The target is the ribonuclease P protein component from Gammaproteobacteria: MASNRPKRRGKFSFPRHRRLLAAEQYKRVFANPIRSADQYFTVLARVNDQDYPRLGLAISRKAAASAVQRNRIKRVIRESFRHNPSELPAADVVVMARPLAATTASTELGISLARHWSRVRRKCDAC

The starting binder is a nanobody (VHH), numbered sequentially along its chain: QVQLVESGGGLVQPGGSLRLSCVDSRSTFSTRYENWYRQAPGKERELVAALLDDVPPNYADSVKGRFTISRDNAKNTVYLQMRDLKPEDTAVYYCNLKDLENLVETPWGQGTQVTVSS

Computed backbone of the complex, before any changes:
Amino acid sequence: MASNRPKRRGKFSFPRHRRLLAAEQYKRVFANPIRSADQYFTVLARVNDQDYPRLGLAISRKAAASAVQRNRIKRVIRESFRHNPSELPAADVVVMARPLAATTASTELGISLARHWSRVRRKCDAC
Amino acid sequence: QVQLVESGGGLVQPGGSLRLSCVDSRSTFSTRYENWYRQAPGKERELVAALLDDVPPNYADSVKGRFTISRDNAKNTVYLQMRDLKPEDTAVYYCNLKDLENLVETPWGQGTQVTVSS
Repeated sequence: MASNRPKRRGKFSFPRHRRLLAAEQYKRVFANPIRSADQYFTVLARVNDQDYPRLGLAISRKAAASAVQRNRIKRVIRESFRHNPSELPAADVVVMARPLAATTASTELGISLARHWSRVRRKCDAC
Repeated sequence: QVQLVESGGGLVQPGGSLRLSCVDSRSTFSTRYENWYRQAPGKERELVAALLDDVPPNYADSVKGRFTISRDNAKNTVYLQMRDLKPEDTAVYYCNLKDLENLVETPWGQGTQVTVSS
């Protein structure tokens, strides 16, 4: 008896085309980014030529030594990005974590990220 | 003022190998975007390889499968391992480090010459 659970993909999924995957995509962002930073994250962004935002992650070992910690931070960022589509412009966005993020509750990280999305949108609109 | 120092270049026959080194004394950078570029005579400087945490290392199409970028944190050194070298790889090779936290980029160094010739 075969049982296949349907993939849980809703309107908040994180498909491949919403990810930054290539070195040239990252290079473009890093050349002249819009920046938003607080005690948990540094967010770099650059307006893209798509009609949707894309997300890249750069979570260093200095920010979080264990893979478990890094994976938690990545999950929090991805969840925030997926569930706040109206807060982000059509921009390529790279999120870096700072060391304090590794020991901070996911709820507090989520509040910080929402603030970053709003700030990036405002800076993109002012361009 | 911090400068990266490239080394390991030289004259090599086609099919040969070289390992380039780039010593970086800026141990305090938190998130490092580390790159190798090359510039052949009469051409623009081009990105060859890039290394960033959580992103698989990436390469120019012309060097994929032949070049490998890596980092030794204990020695503060970035490497470019070059195999199956071709005359088209002849160039001055430069390393570049950007601190993504502070958006500070190292100045270009002298580079290291790689010459692939029969």

The site on the target comprises helical residues (A23, E24, Y26, K27, F30, K74), strand residues (including R35, T42, L44 and M96) and loops (including P33, A58 to K62, and R98). It offers nonpolar surface around Y26, F30 and M96, with basic side chains nearby. All structures and binding outcomes here are computed predictions, and none is an experimental measurement. Each step is built on and compared with the reference, the best design up to that point.

Step 1 combines S30->Q in CDR1 with L52->M in CDR2. Binder S30 grazes target S60 and K62, while L52 lies against target Y26, F30 and A58. The pair pushes predicted binding sharply upward, and this variant becomes the reference. Q30 only brushes target K62, and M52 rests on target F30 and M96. Binder D53 gains a salt bridge and a hydrogen bond with target R61, and framework L47 meets target K27. Flexible methionine may fit the nonpolar patch better, although neither substitution is tested alone.

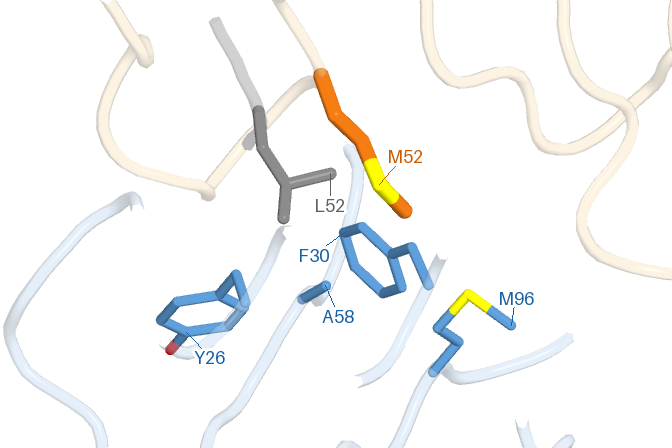
L52->M beside target Y26, F30, A58 and M96, with the old side chain in gray, the new one in orange and target residues in blue. Dashes in these pictures mark polar contacts in a single prediction; only those that persist from model to model count as bonds in the text.

Step 2 makes Y33->F in CDR1, where the tyrosine packs against target F30. With this substitution, the modelled association deteriorates severely. No reliable pose emerges. Only the hydroxyl is removed, which suggests that it matters, but the tyrosine's contacts in the reference do not show why.

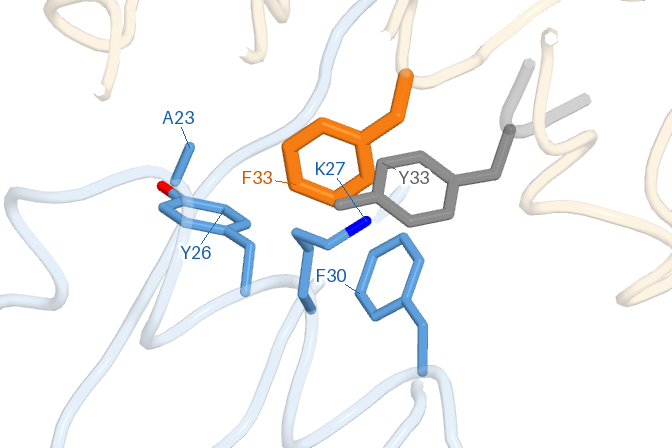
Y33->F with target A23, Y26, K27 and F30.

Step 3 replaces the same tyrosine, the neighbor of target F30, through Y33->P. The predicted result for binding is a large loss relative to the reference. Again the binder cannot be placed with confidence. Proline removes both ring and hydroxyl and constrains the backbone, and the two variants together suggest a need for tyrosine itself.

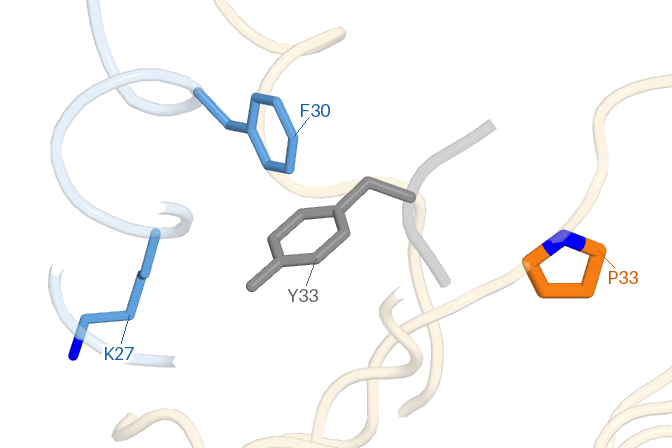
Y33->P, laid onto the earlier design's pose, with target K27 and F30.

Step 4 pairs T31->L in CDR1 with N58->G in CDR2. Binder T31 contacts target M96, and N58 contacts target A23. Following these substitutions, the binder is expected to bind about as tightly as the reference, which is retained. The pose shifts: L31 lies on target S60, and G58 barely reaches target A22, A23 and E24. Binder Y33 gains a hydrogen bond to the backbone of target A23, while D54 loses its bond to that of target I59. Gains and losses plausibly cancel.

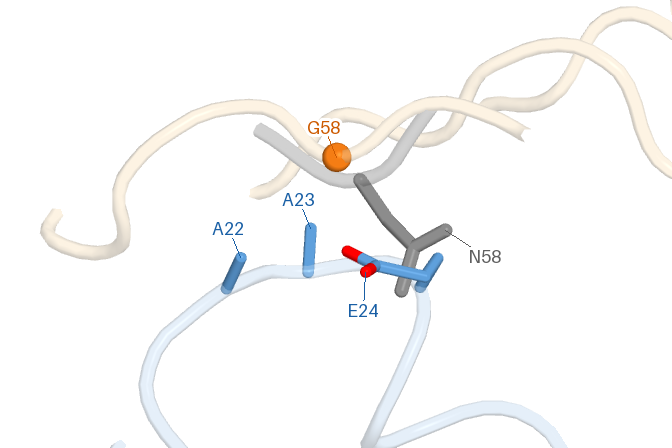
N58->G with target A22, A23 and E24, the old binder laid onto the new pose.

Step 5 introduces P56->G in CDR2 and L100->R in CDR3. Binder P56 sits against target A23 and Y26, and L100 against target F30, L44 and M96. The complex shows greatly impaired binding in the prediction. It has no dependable pose. Glycine may loosen CDR2, and arginine brings charge to a nonpolar patch on a basic protein, so either could be responsible.

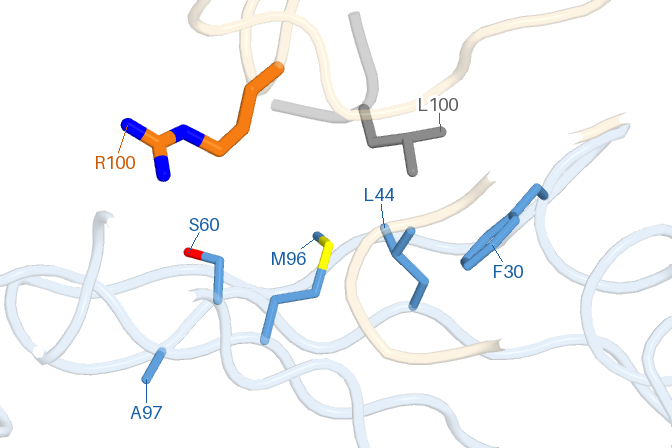
L100->R, laid onto the earlier design's pose, with target F30, L44, S60, M96 and A97.

Step 6 joins D54->T in CDR2 to L103->V in CDR3. Binder D54 touches target A58 and I59, hydrogen-bonds to the I59 backbone and forms a salt bridge with target K74; L103 rests on target P33 and R35. The double mutant should, by prediction, bind far less avidly than the reference. The model settles on no convincing arrangement. Threonine cannot form the salt bridge and valine has less reach than leucine, but their effects cannot be separated.

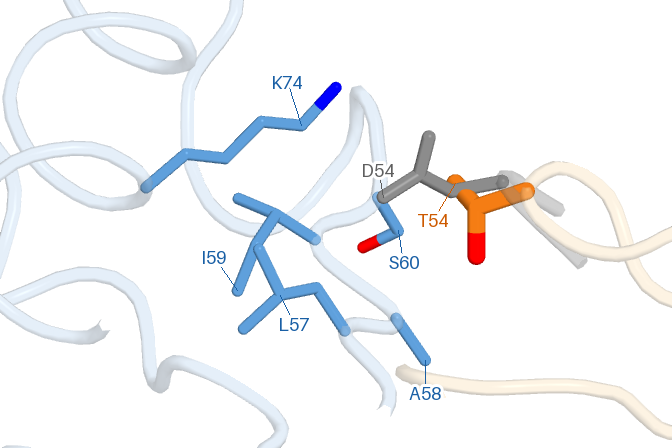
D54->T with target L57, A58, I59, S60 and K74.

Step 7 makes L103->P alone, at the leucine that covers target P33 and R35. The substitution drives predicted binding steeply downward. Proline keeps no stable contact with the target, and the salt bridge from binder D53 to target R61 also disappears. The position probably needs leucine's reach, and proline may additionally distort CDR3.

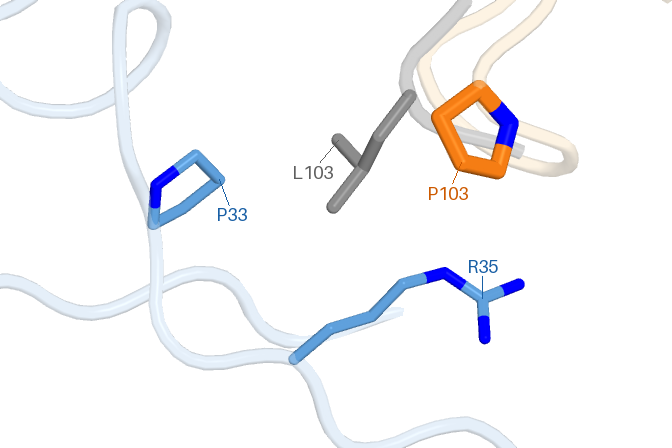
L103->P with target P33 and R35.

Step 8 makes K98->L in CDR3, where the binder's lysine hydrogen-bonds to the backbone of target F30 and A31. The computed association appears to weaken greatly, and no trustworthy pose is found. Leucine's side chain cannot donate hydrogen bonds, so it may leave these target carbonyls without a polar partner.

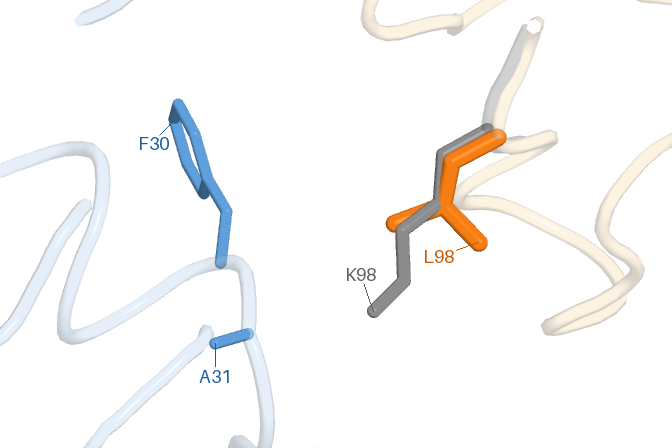
K98->L, laid onto the earlier design's pose, with target F30 and A31.

Step 9 makes Y59->N in CDR2, at a residue with no persistent target contact. For this variant, predicted binding falls far below that of the reference. Asparagine likewise stays off the target, while binder V55 loses its contact with target A58. These contacts do not explain so large a drop; the tyrosine may support the shape of CDR2.

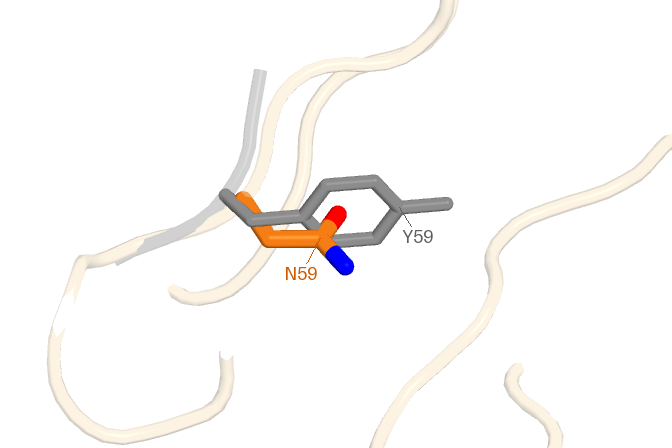
Y59->N, the old binder laid onto the new pose, with no target residue close enough to be drawn.

Step 10 makes E101->Q in CDR3. The glutamate touches and hydrogen-bonds to target T42, and its backbone bonds to target R35. Following this substitution, the binder is predicted to bind more tightly, and it becomes the reference, carrying Q30 and M52 forward. Q101 keeps those hydrogen bonds and adds one to the backbone of target A97. An amide can donate as well as accept, which probably suits this spot better than a carboxylate. Elsewhere, the backbone of binder S27 bonds to target K62, while binder K98 loses its bond to target F30 and L100 leaves target L44.

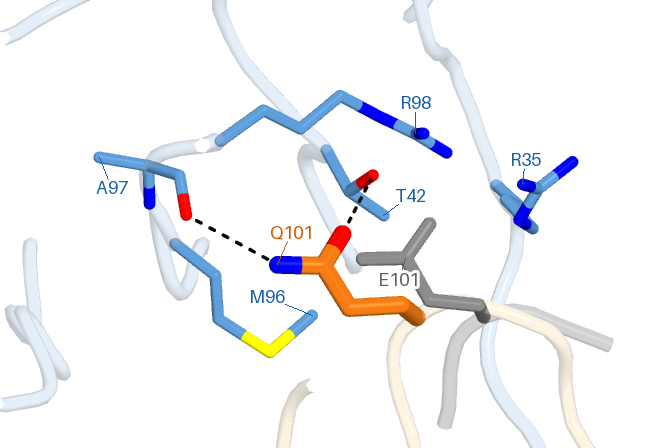
E101->Q with target R35, T42, M96, A97 and R98.

Step 11 combines D53->W in CDR2 with Q101->F in CDR3. Binder D53 lies against target S60 and holds target R61 by a salt bridge and a hydrogen bond to its backbone; Q101 bonds to target R35, T42 and A97. Modelled binding in the complex is badly impaired, with no well-defined pose. Both substitutions put bulky aromatic groups in place of polar partners, and either may contribute.

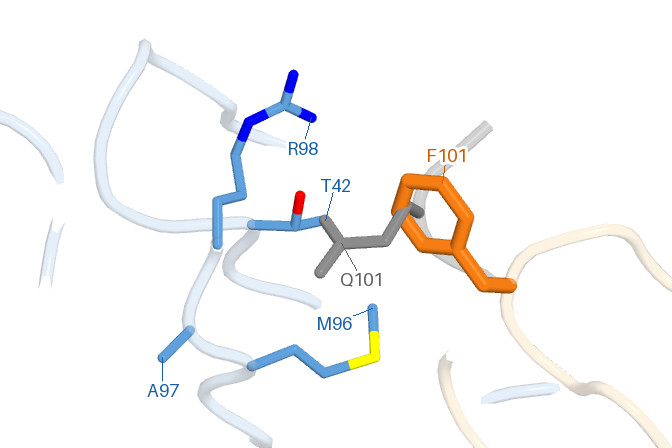
Q101->F with target T42, M96, A97 and R98.

Step 12 makes N58->E. In the reference, this asparagine touches target A23 and K27 and hydrogen-bonds to target E24. The mutant is expected to bind much less avidly. E58 forms a salt bridge with K27 but also sits near the like charge of E24. Binder L47 separates from target K27, and M52 from target M96. Repulsion and disturbed packing may outweigh the new ion pair.

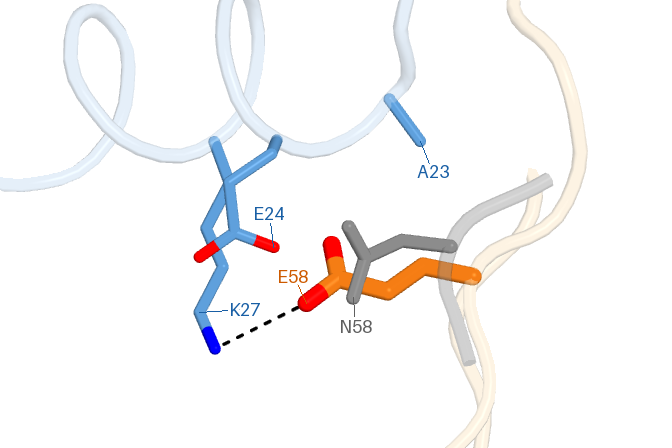
N58->E with target A23, E24 and K27.

Step 13 makes D53->W and N58->E together, replacing the binder's partner for target S60 and R61 and its partner for target A23, E24 and K27. The combination sends predicted binding far downward. W53 merely skims target I59, and E58 again pairs with K27 while lying close to E24. The likely picture is that the R61 interactions are lost on top of the penalty already seen for E58.

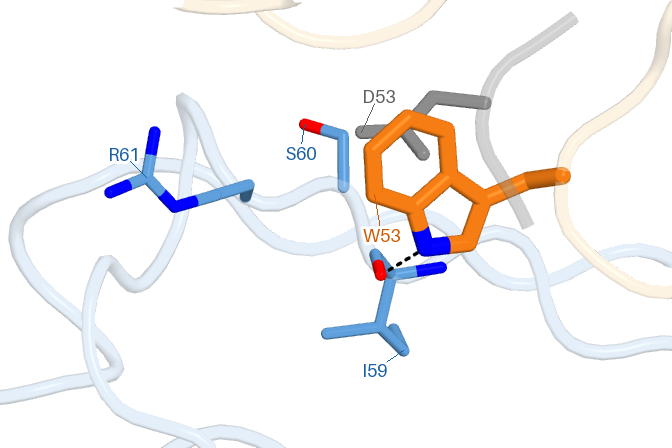
D53->W with target I59, S60 and R61.

Step 14 isolates D53->W, at the aspartate that engages target S60 and R61. With this substitution alone, the predicted association worsens markedly. W53 lies on target A58 and makes neither bond to R61, and binder D54 loses its packing against target A58 and I59. A small acidic side chain evidently suits this basic loop better than a large ring.

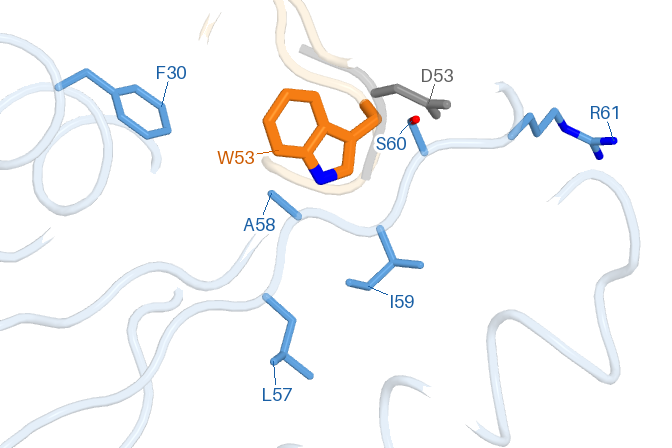
D53->W with target F30, L57, A58, I59, S60 and R61.

Step 15 makes M52->Y, where the binder's methionine contacts target F30 and M96. The computed outcome for binding is a heavy loss against the reference. Y52 keeps both neighbors and adds target A58, and binder K98 bonds again to the backbone of target F30 and A31. However, binder S27 and F29 lose their backbone bonds to target K62, and T31 leaves target M96. The rigid ring may displace CDR1, in which case added local contact comes at a greater cost nearby.

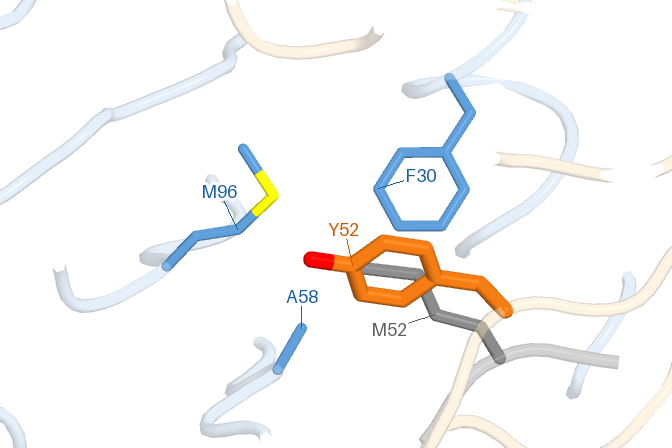
M52->Y with target F30, A58 and M96.

Step 16 makes N58->R, at the asparagine lying among target A23, E24 and K27. The binder is then predicted to bind far less tightly. R58 forms a salt bridge with E24 but approaches the like charge of K27, and binder L47 again loses target K27. This mirrors the glutamate variant: either charge seems to meet one partner and one repelling neighbor, a conflict that neutral asparagine and glycine avoid.

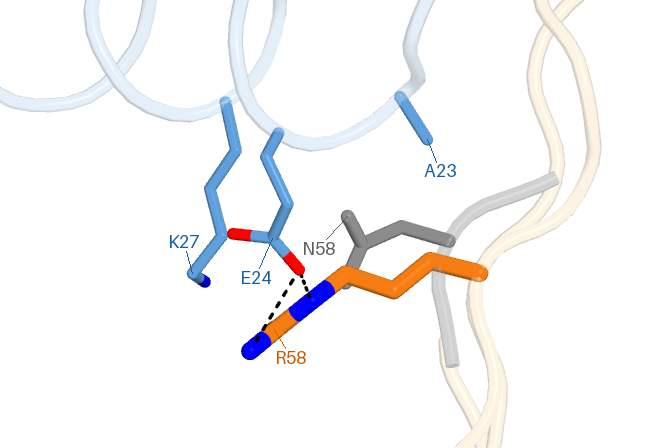
N58->R with target A23, E24 and K27.

Step 17 makes P57->A in CDR2, where the proline only brushes target A23. The complex shows essentially unchanged binding in the model, and the reference stands. Alanine makes the same marginal contact, suggesting that the proline ring contributes little here.

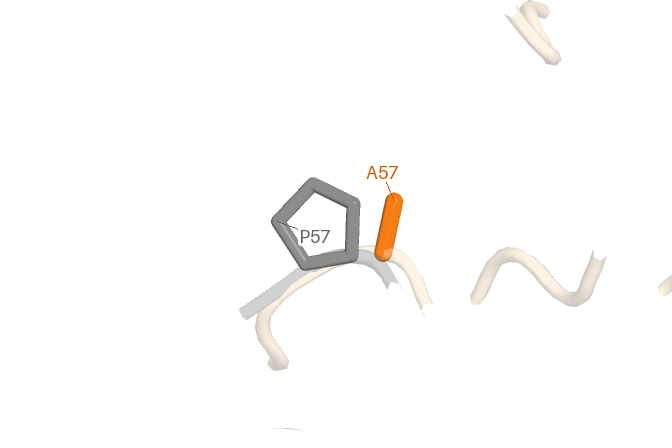
P57->A, with no target residue close enough to be drawn.

The best design overall is that of step 10, carrying S30->Q, L52->M and E101->Q. Its predicted binding is far better than that of the starting binder, and its interface is modelled with moderate confidence. Its sequence is: QVQLVESGGGLVQPGGSLRLSCVDSRSTFQTRYENWYRQAPGKERELVAALMDDVPPNYADSVKGRFTISRDNAKNTVYLQMRDLKPEDTAVYYCNLKDLQNLVETPWGQGTQVTVSS

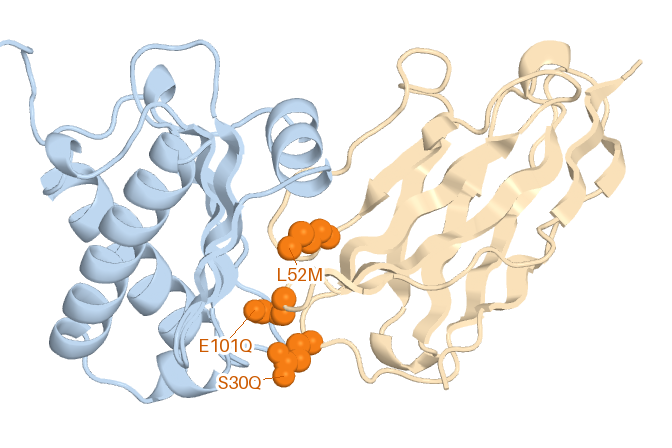
The final complex, with the target in pale blue, the binder in pale orange and the side chains that differ from the start as orange spheres.

Against this target, the predictions favor nonpolar packing on F30 and M96, surrounded by well-matched polar groups. On the binder, that packing comes from tyrosine at 33, methionine at 52 (introduced together with Q30) and leucine at 100, while leucine at 103 covers target P33 and R35. Aspartates at 53 and 54 complement target R61 and K74, and the CDR1 backbone holds target K62. The evidence for binder D54 and L100 rests on contacts and paired substitutions only. Neutral glutamine is preferred at 101, beside target T42 and A97, and a small neutral residue suits 58, between target E24 and K27. Binder K98 and Y59 are best kept, although neither has a steady target contact in the final model, whereas position 57 tolerates alanine.

The predictions disfavor either charge at 58, tyrosine at 52, tryptophan at 53, proline at 33 or 103, and even removal of the Y33 hydroxyl. An added salt bridge or extra packing is not enough when it comes with a like charge nearby or with lost contacts elsewhere in the interface.